The target was tRNA 2-thiouridine synthesizing protein A from Actinomycetes: MSPVVLDGGDRRCVLLLIELRKLTTTLPGGAVVHLIATDPAAPIDLPAWCHLTGHEYLGPVDGHDRPAYGVRVTAGATVTRADRPWHRSDV

The starting antibody Fv, numbered sequentially along each chain, was: VH: QVQLQQSGAELVRAGSSVKMSCKASGYISDFSEDNWVKQRPGQGLEWIGYINSDFGSISYNEKFKGKTTLTVDRSSSTAYMQLRSLTSEDAAVYFCARFNVEVDDEGVIYTWSWGQGTTLTVSS VL: DIQMTQTTSSLSASLGDRVTISCRASQDIENYLNWYQQKPDGTVKLLIYYASKLVSGVPSRFSGSGSGTDYSLTISNLEHEDIATYFCQQIIPNPLTFGGGTKLEIK

Nothing here was measured at the bench, and all structures and effects on binding are a model's predictions.

The first variant put leucine in place of heavy-chain Ser57, which sat against the target's Ala41 and Ile44 and hydrogen-bonded to its Asp45. Predicted binding was sharply reduced, and the starting antibody remained the working design. The variant could not be placed reliably on the target, perhaps because leucine is bulkier and lacks serine's hydroxyl.

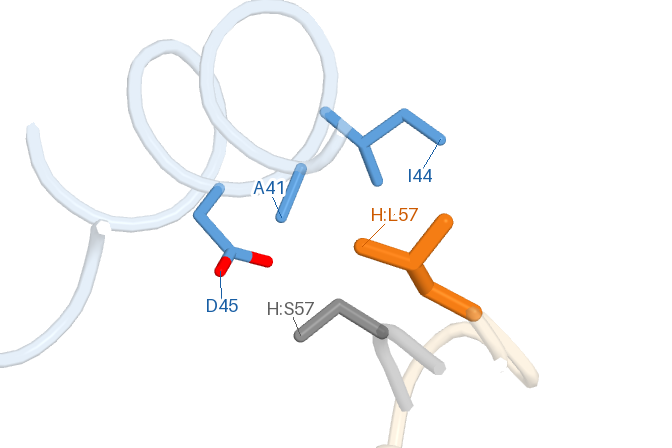
Leucine (orange) in place of heavy-chain Ser57 (gray), with target Ala41, Ile44 and Asp45 (blue). These views use one predicted model apiece and draw its polar contacts as dashes; the discussion ignores those that don't recur across predictions.

Next came glutamine in place of light-chain Glu30, which formed a salt bridge with target Arg11. This was predicted to be very damaging, and the binding geometry became uncertain. Glutamine has nearly the same shape as glutamate, so the lost charge was the likely cause.

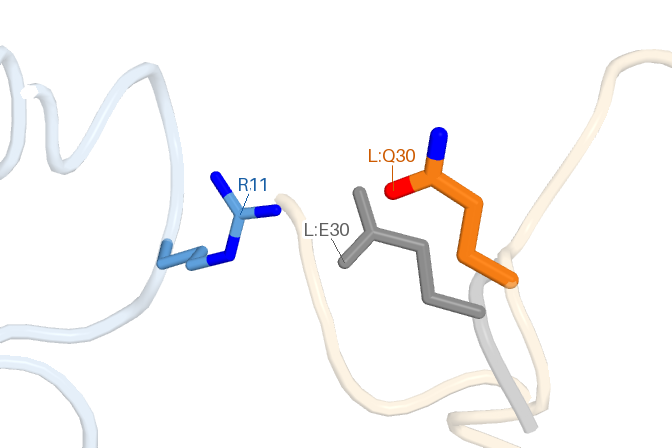
Glutamine in place of light-chain Glu30, overlaid on the earlier pose beside target Arg11.

Heavy-chain Asp30 rested against target His87. With threonine in its place, predicted binding was essentially unchanged, and the mutation was not kept. Threonine touched target Leu52 instead, possibly an even trade.

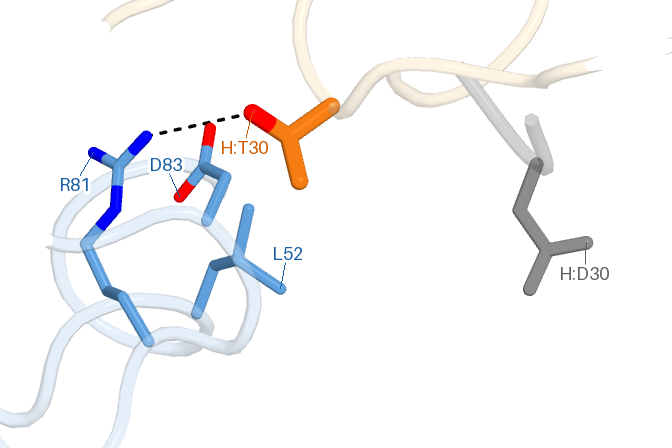
Threonine in place of heavy-chain Asp30, with the old binder overlaid on the new pose near target Leu52, Arg81 and Asp83.

Tryptophan in place of light-chain Glu30, the partner of target Arg11, came out far behind in the prediction. The model again found no dependable arrangement. A large aromatic ring apparently could not stand in for the negative charge.

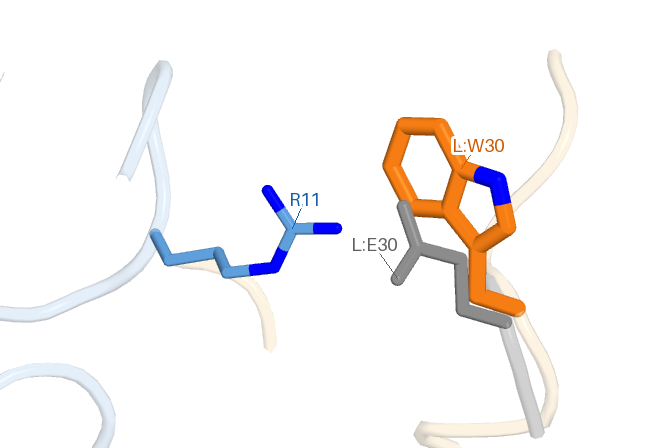
Tryptophan in place of light-chain Glu30, overlaid on the earlier pose beside target Arg11.

Tyrosine then replaced heavy-chain Phe31, a CDR-H1 residue with no consistent target contact. The modelled interface improved greatly, and this became the working design. Tyrosine met target Val14, while neighboring heavy-chain Asp30 gained a salt bridge to target Arg84. The added hydroxyl may have settled the loop into a better position.

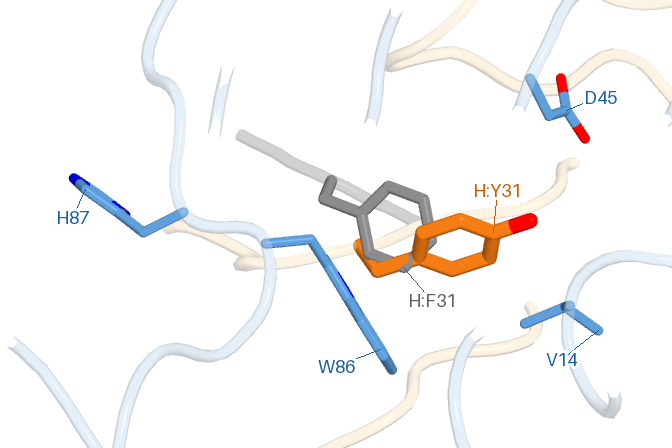
Tyrosine in place of heavy-chain Phe31, with target Val14, Asp45, Trp86 and His87.

Light-chain Pro93 only grazed target Asp10 and Arg12. Threonine in its place was predicted to be advantageous and was carried forward. It made firmer contact with Asp10, and heavy-chain Asp30 now lay against target Trp86 and hydrogen-bonded to its backbone, although light-chain Ile92 lost touch with target Leu15. Removing proline's rigid ring perhaps let CDR-L3 adjust.

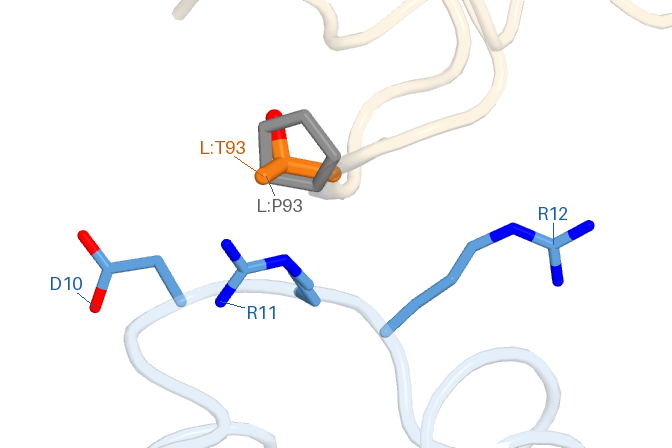
Threonine in place of light-chain Pro93, with target Asp10, Arg11 and Arg12.

Another variant had tyrosine in place of heavy-chain Asn52, which brushed target Asp45. It was expected to hurt badly and was dropped. Tyrosine reached target Trp86, but heavy-chain Asp30 lost its hold on that residue, and heavy-chain Phe55 parted from target Leu52. The large ring probably displaced more useful contacts than it supplied.

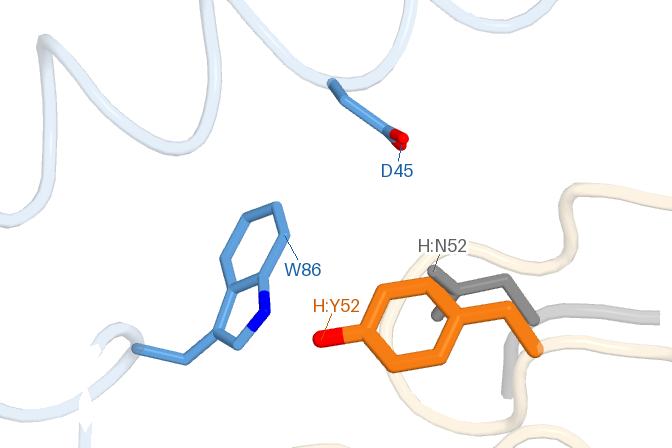
Tyrosine in place of heavy-chain Asn52, with target Asp45 and Trp86.

Threonine in place of heavy-chain Asp30 came up again, now that the aspartate lay along target Arg84 through His87, hydrogen-bonding to His87 and the Trp86 backbone. The mutation was predicted to be tolerated, without a gain, so aspartate stayed. Threonine still touched Trp86 and His87 but made neither hydrogen bond, suggesting that those bonds added little.

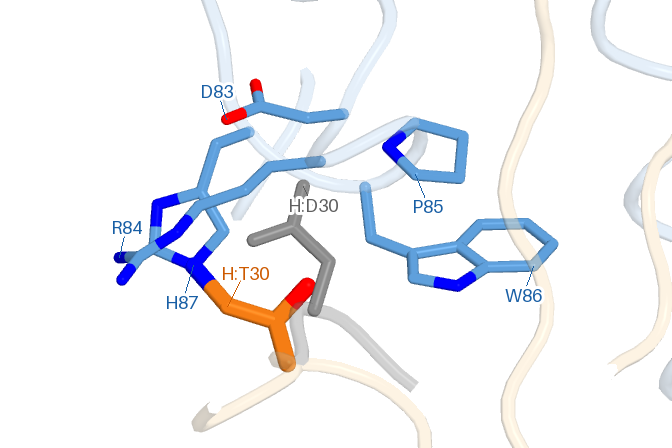
Threonine in place of heavy-chain Asp30, with the target loop from Asp83 to His87.

Two heavy-chain mutations arrived together: asparagine in place of Ser32, which had no lasting target contact, and phenylalanine in place of Tyr110, which touched target Ile18. Predicted binding was improved, and both joined the working design. Asparagine also made no regular contact, while phenylalanine spanned target Leu15 and Ile18. A ring without a hydroxyl may suit that greasy helical surface, though neither mutation was tested alone.

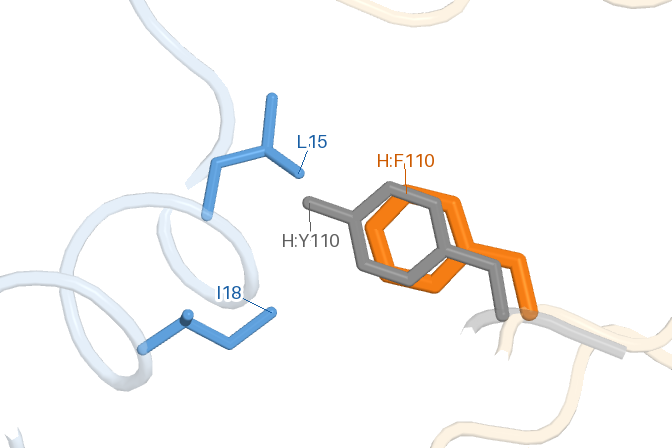
Phenylalanine in place of heavy-chain Tyr110, with target Leu15 and Ile18.

Aspartate went in place of light-chain Leu96, which leaned on target Arg12. The modelled interface deteriorated, so leucine was retained. Arg12 gained a salt bridge to the aspartate, a hydrogen bond to heavy-chain Asn35 and contact with heavy-chain Tyr50, but separated from light-chain Asn94. Stripping water from a new charge may have cost more than these interactions repaid.

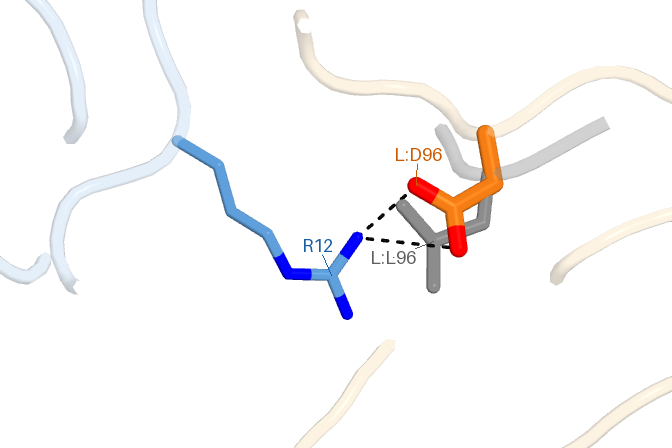
Aspartate in place of light-chain Leu96, with target Arg12.

Heavy-chain Gly56 made only glancing contact with target Ile44. Proline in its place came out about level in the prediction and was not adopted. It nestled against target Ile44 and Asp45, and heavy-chain Phe55 reached target Trp86. Heavy-chain Ser57 gained a backbone hydrogen bond to Asp45 but gave up Ile44, so gains and losses may have cancelled.

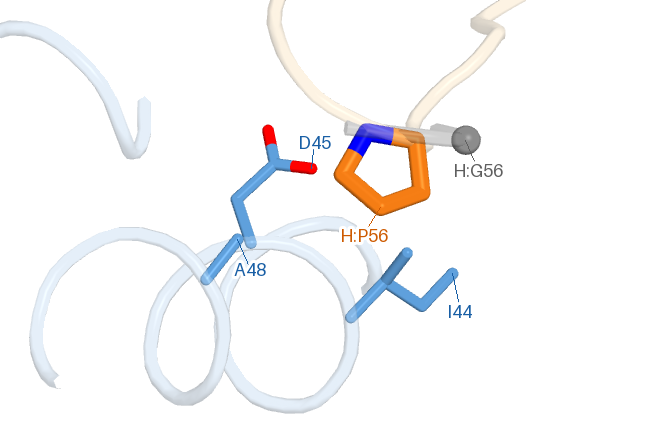
Proline in place of heavy-chain Gly56, with target Ile44, Asp45 and Ala48.

Glycine was then tried in place of heavy-chain Ser57, which still contacted target Ala41 and Ile44 and hydrogen-bonded to Asp45. It was predicted to be severely damaging and was discarded. Glycine offered only a backbone hydrogen bond to Asp45. Elsewhere, light-chain Asn94 gained a hydrogen bond to target Asp39, and heavy-chain Phe110 lost target Leu15. Together with the leucine result, this suggested a site suited to a small, hydroxyl-bearing side chain.

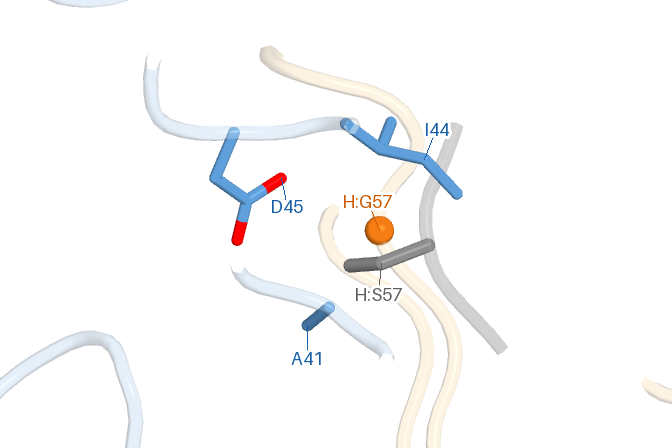
Glycine in place of heavy-chain Ser57, with target Ala41, Ile44 and Asp45.

Methionine in place of heavy-chain Val103, which lay against target Arg21 and Pro85, left predicted binding about the same, and valine stayed. Methionine kept both contacts and added a hydrogen bond between its backbone and that of target Ala82. Heavy-chain Val101 lost target Trp86, possibly offsetting the gain.

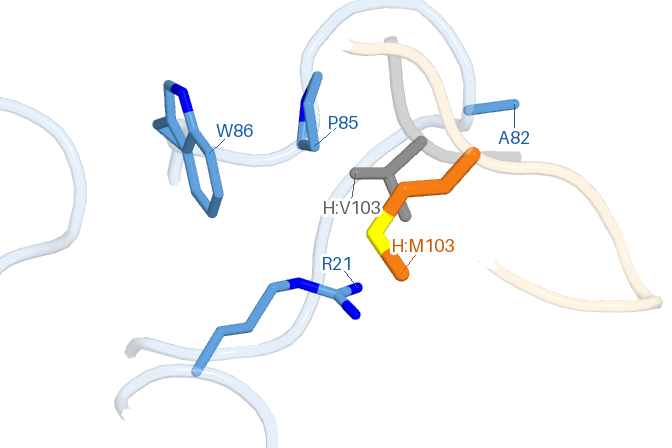
Methionine in place of heavy-chain Val103, with target Arg21, Ala82, Pro85 and Trp86.

A light-chain pair put phenylalanine in place of Glu30, salt-bridged to target Arg11, and glycine in place of Asn94, which flanked target Arg12. The variant came out behind in the prediction and was set aside. Phenylalanine touched Arg11 without pairing with its charge, glycine scarcely reached Arg12, and light-chain Thr93 lost target Asp10. The missing salt bridge fit the earlier results, but either mutation could have been responsible.

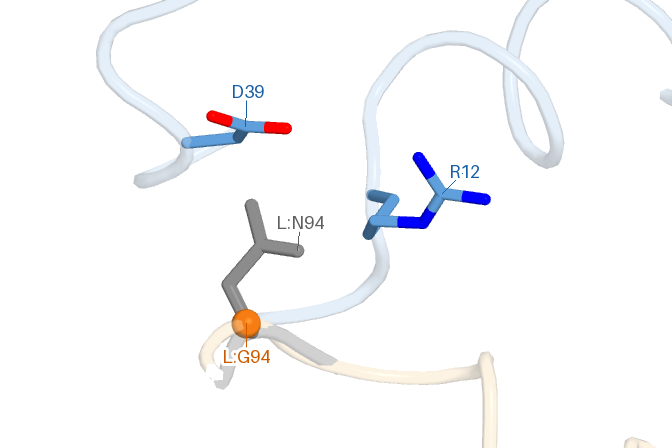
Glycine in place of light-chain Asn94, with target Arg12 and Asp39.

Tyrosine in place of heavy-chain Phe99, which covered target Val14, was combined with aspartate in place of light-chain Asn94, beside target Arg12. Predicted binding was reduced, and neither was kept. Tyrosine preserved the Val14 contact, while aspartate formed a salt bridge with Arg12 but sat close to target Asp39. Repulsion between the acids was a plausible cause, although the tyrosine could also have contributed.

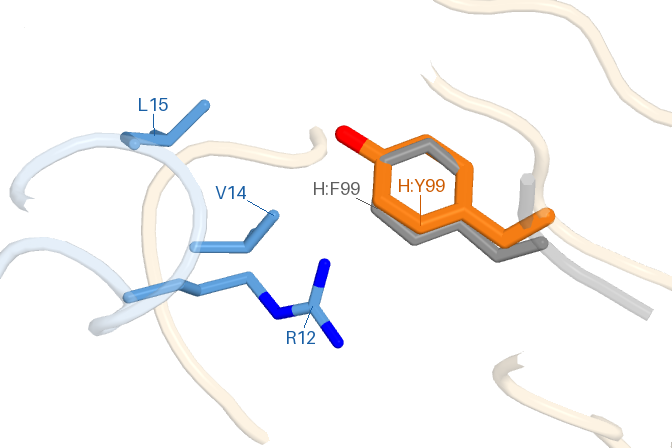
Tyrosine in place of heavy-chain Phe99, with target Arg12, Val14 and Leu15.

The best design overall carried heavy-chain Tyr31, Asn32 and Phe110 and light-chain Thr93. It came out far ahead of the start in the prediction, with a confidently modelled interface.

Its sequence was: VH: QVQLQQSGAELVRAGSSVKMSCKASGYISDYNEDNWVKQRPGQGLEWIGYINSDFGSISYNEKFKGKTTLTVDRSSSTAYMQLRSLTSEDAAVYFCARFNVEVDDEGVIFTWSWGQGTTLTVSS VL: DIQMTQTTSSLSASLGDRVTISCRASQDIENYLNWYQQKPDGTVKLLIYYASKLVSGVPSRFSGSGSGTDYSLTISNLEHEDIATYFCQQIITNPLTFGGGTKLEIK

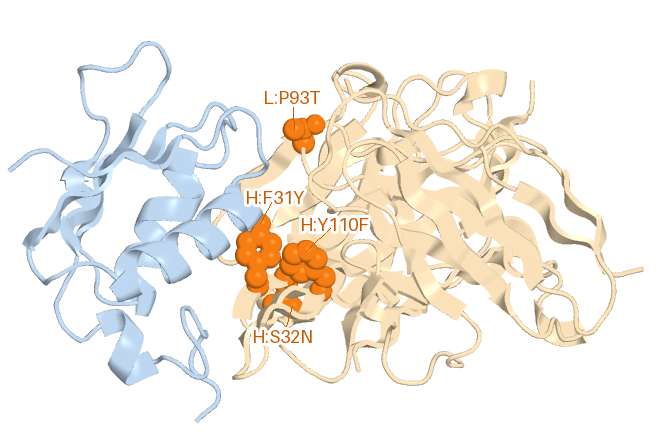
The final complex, with the target pale blue, the binder pale orange and the side chains changed from the start as orange spheres.

For this target, the predictions favored aromatic and aliphatic side chains over its helical Val14, Leu15 and Ile18, supplied by heavy-chain Tyr31, Phe99, Val101, Val108 and Phe110 and light-chain Tyr32. At heavy-chain position 31, tyrosine was strongly preferred to phenylalanine. Target Arg11 called for an acid at light-chain position 30, while target Arg12 paired with heavy-chain Glu33 and was held by uncharged light-chain Ile92, Asn94 and Leu96. Near target Asp10, threonine was favored over proline at light-chain position 93. Around target Asp45, the preferred arrangement had a small, polar serine at heavy-chain position 57, alongside heavy-chain Phe55.

Heavy-chain positions 30, 56 and 103 tolerated the substitutions tried. The predictions argued against neutralizing light-chain Glu30, enlarging or removing the side chain of heavy-chain Ser57, or putting a bulky ring at heavy-chain position 52. Both variants that added an acid beside target Arg12 also fell behind, so a new salt bridge was no guarantee of better predicted binding.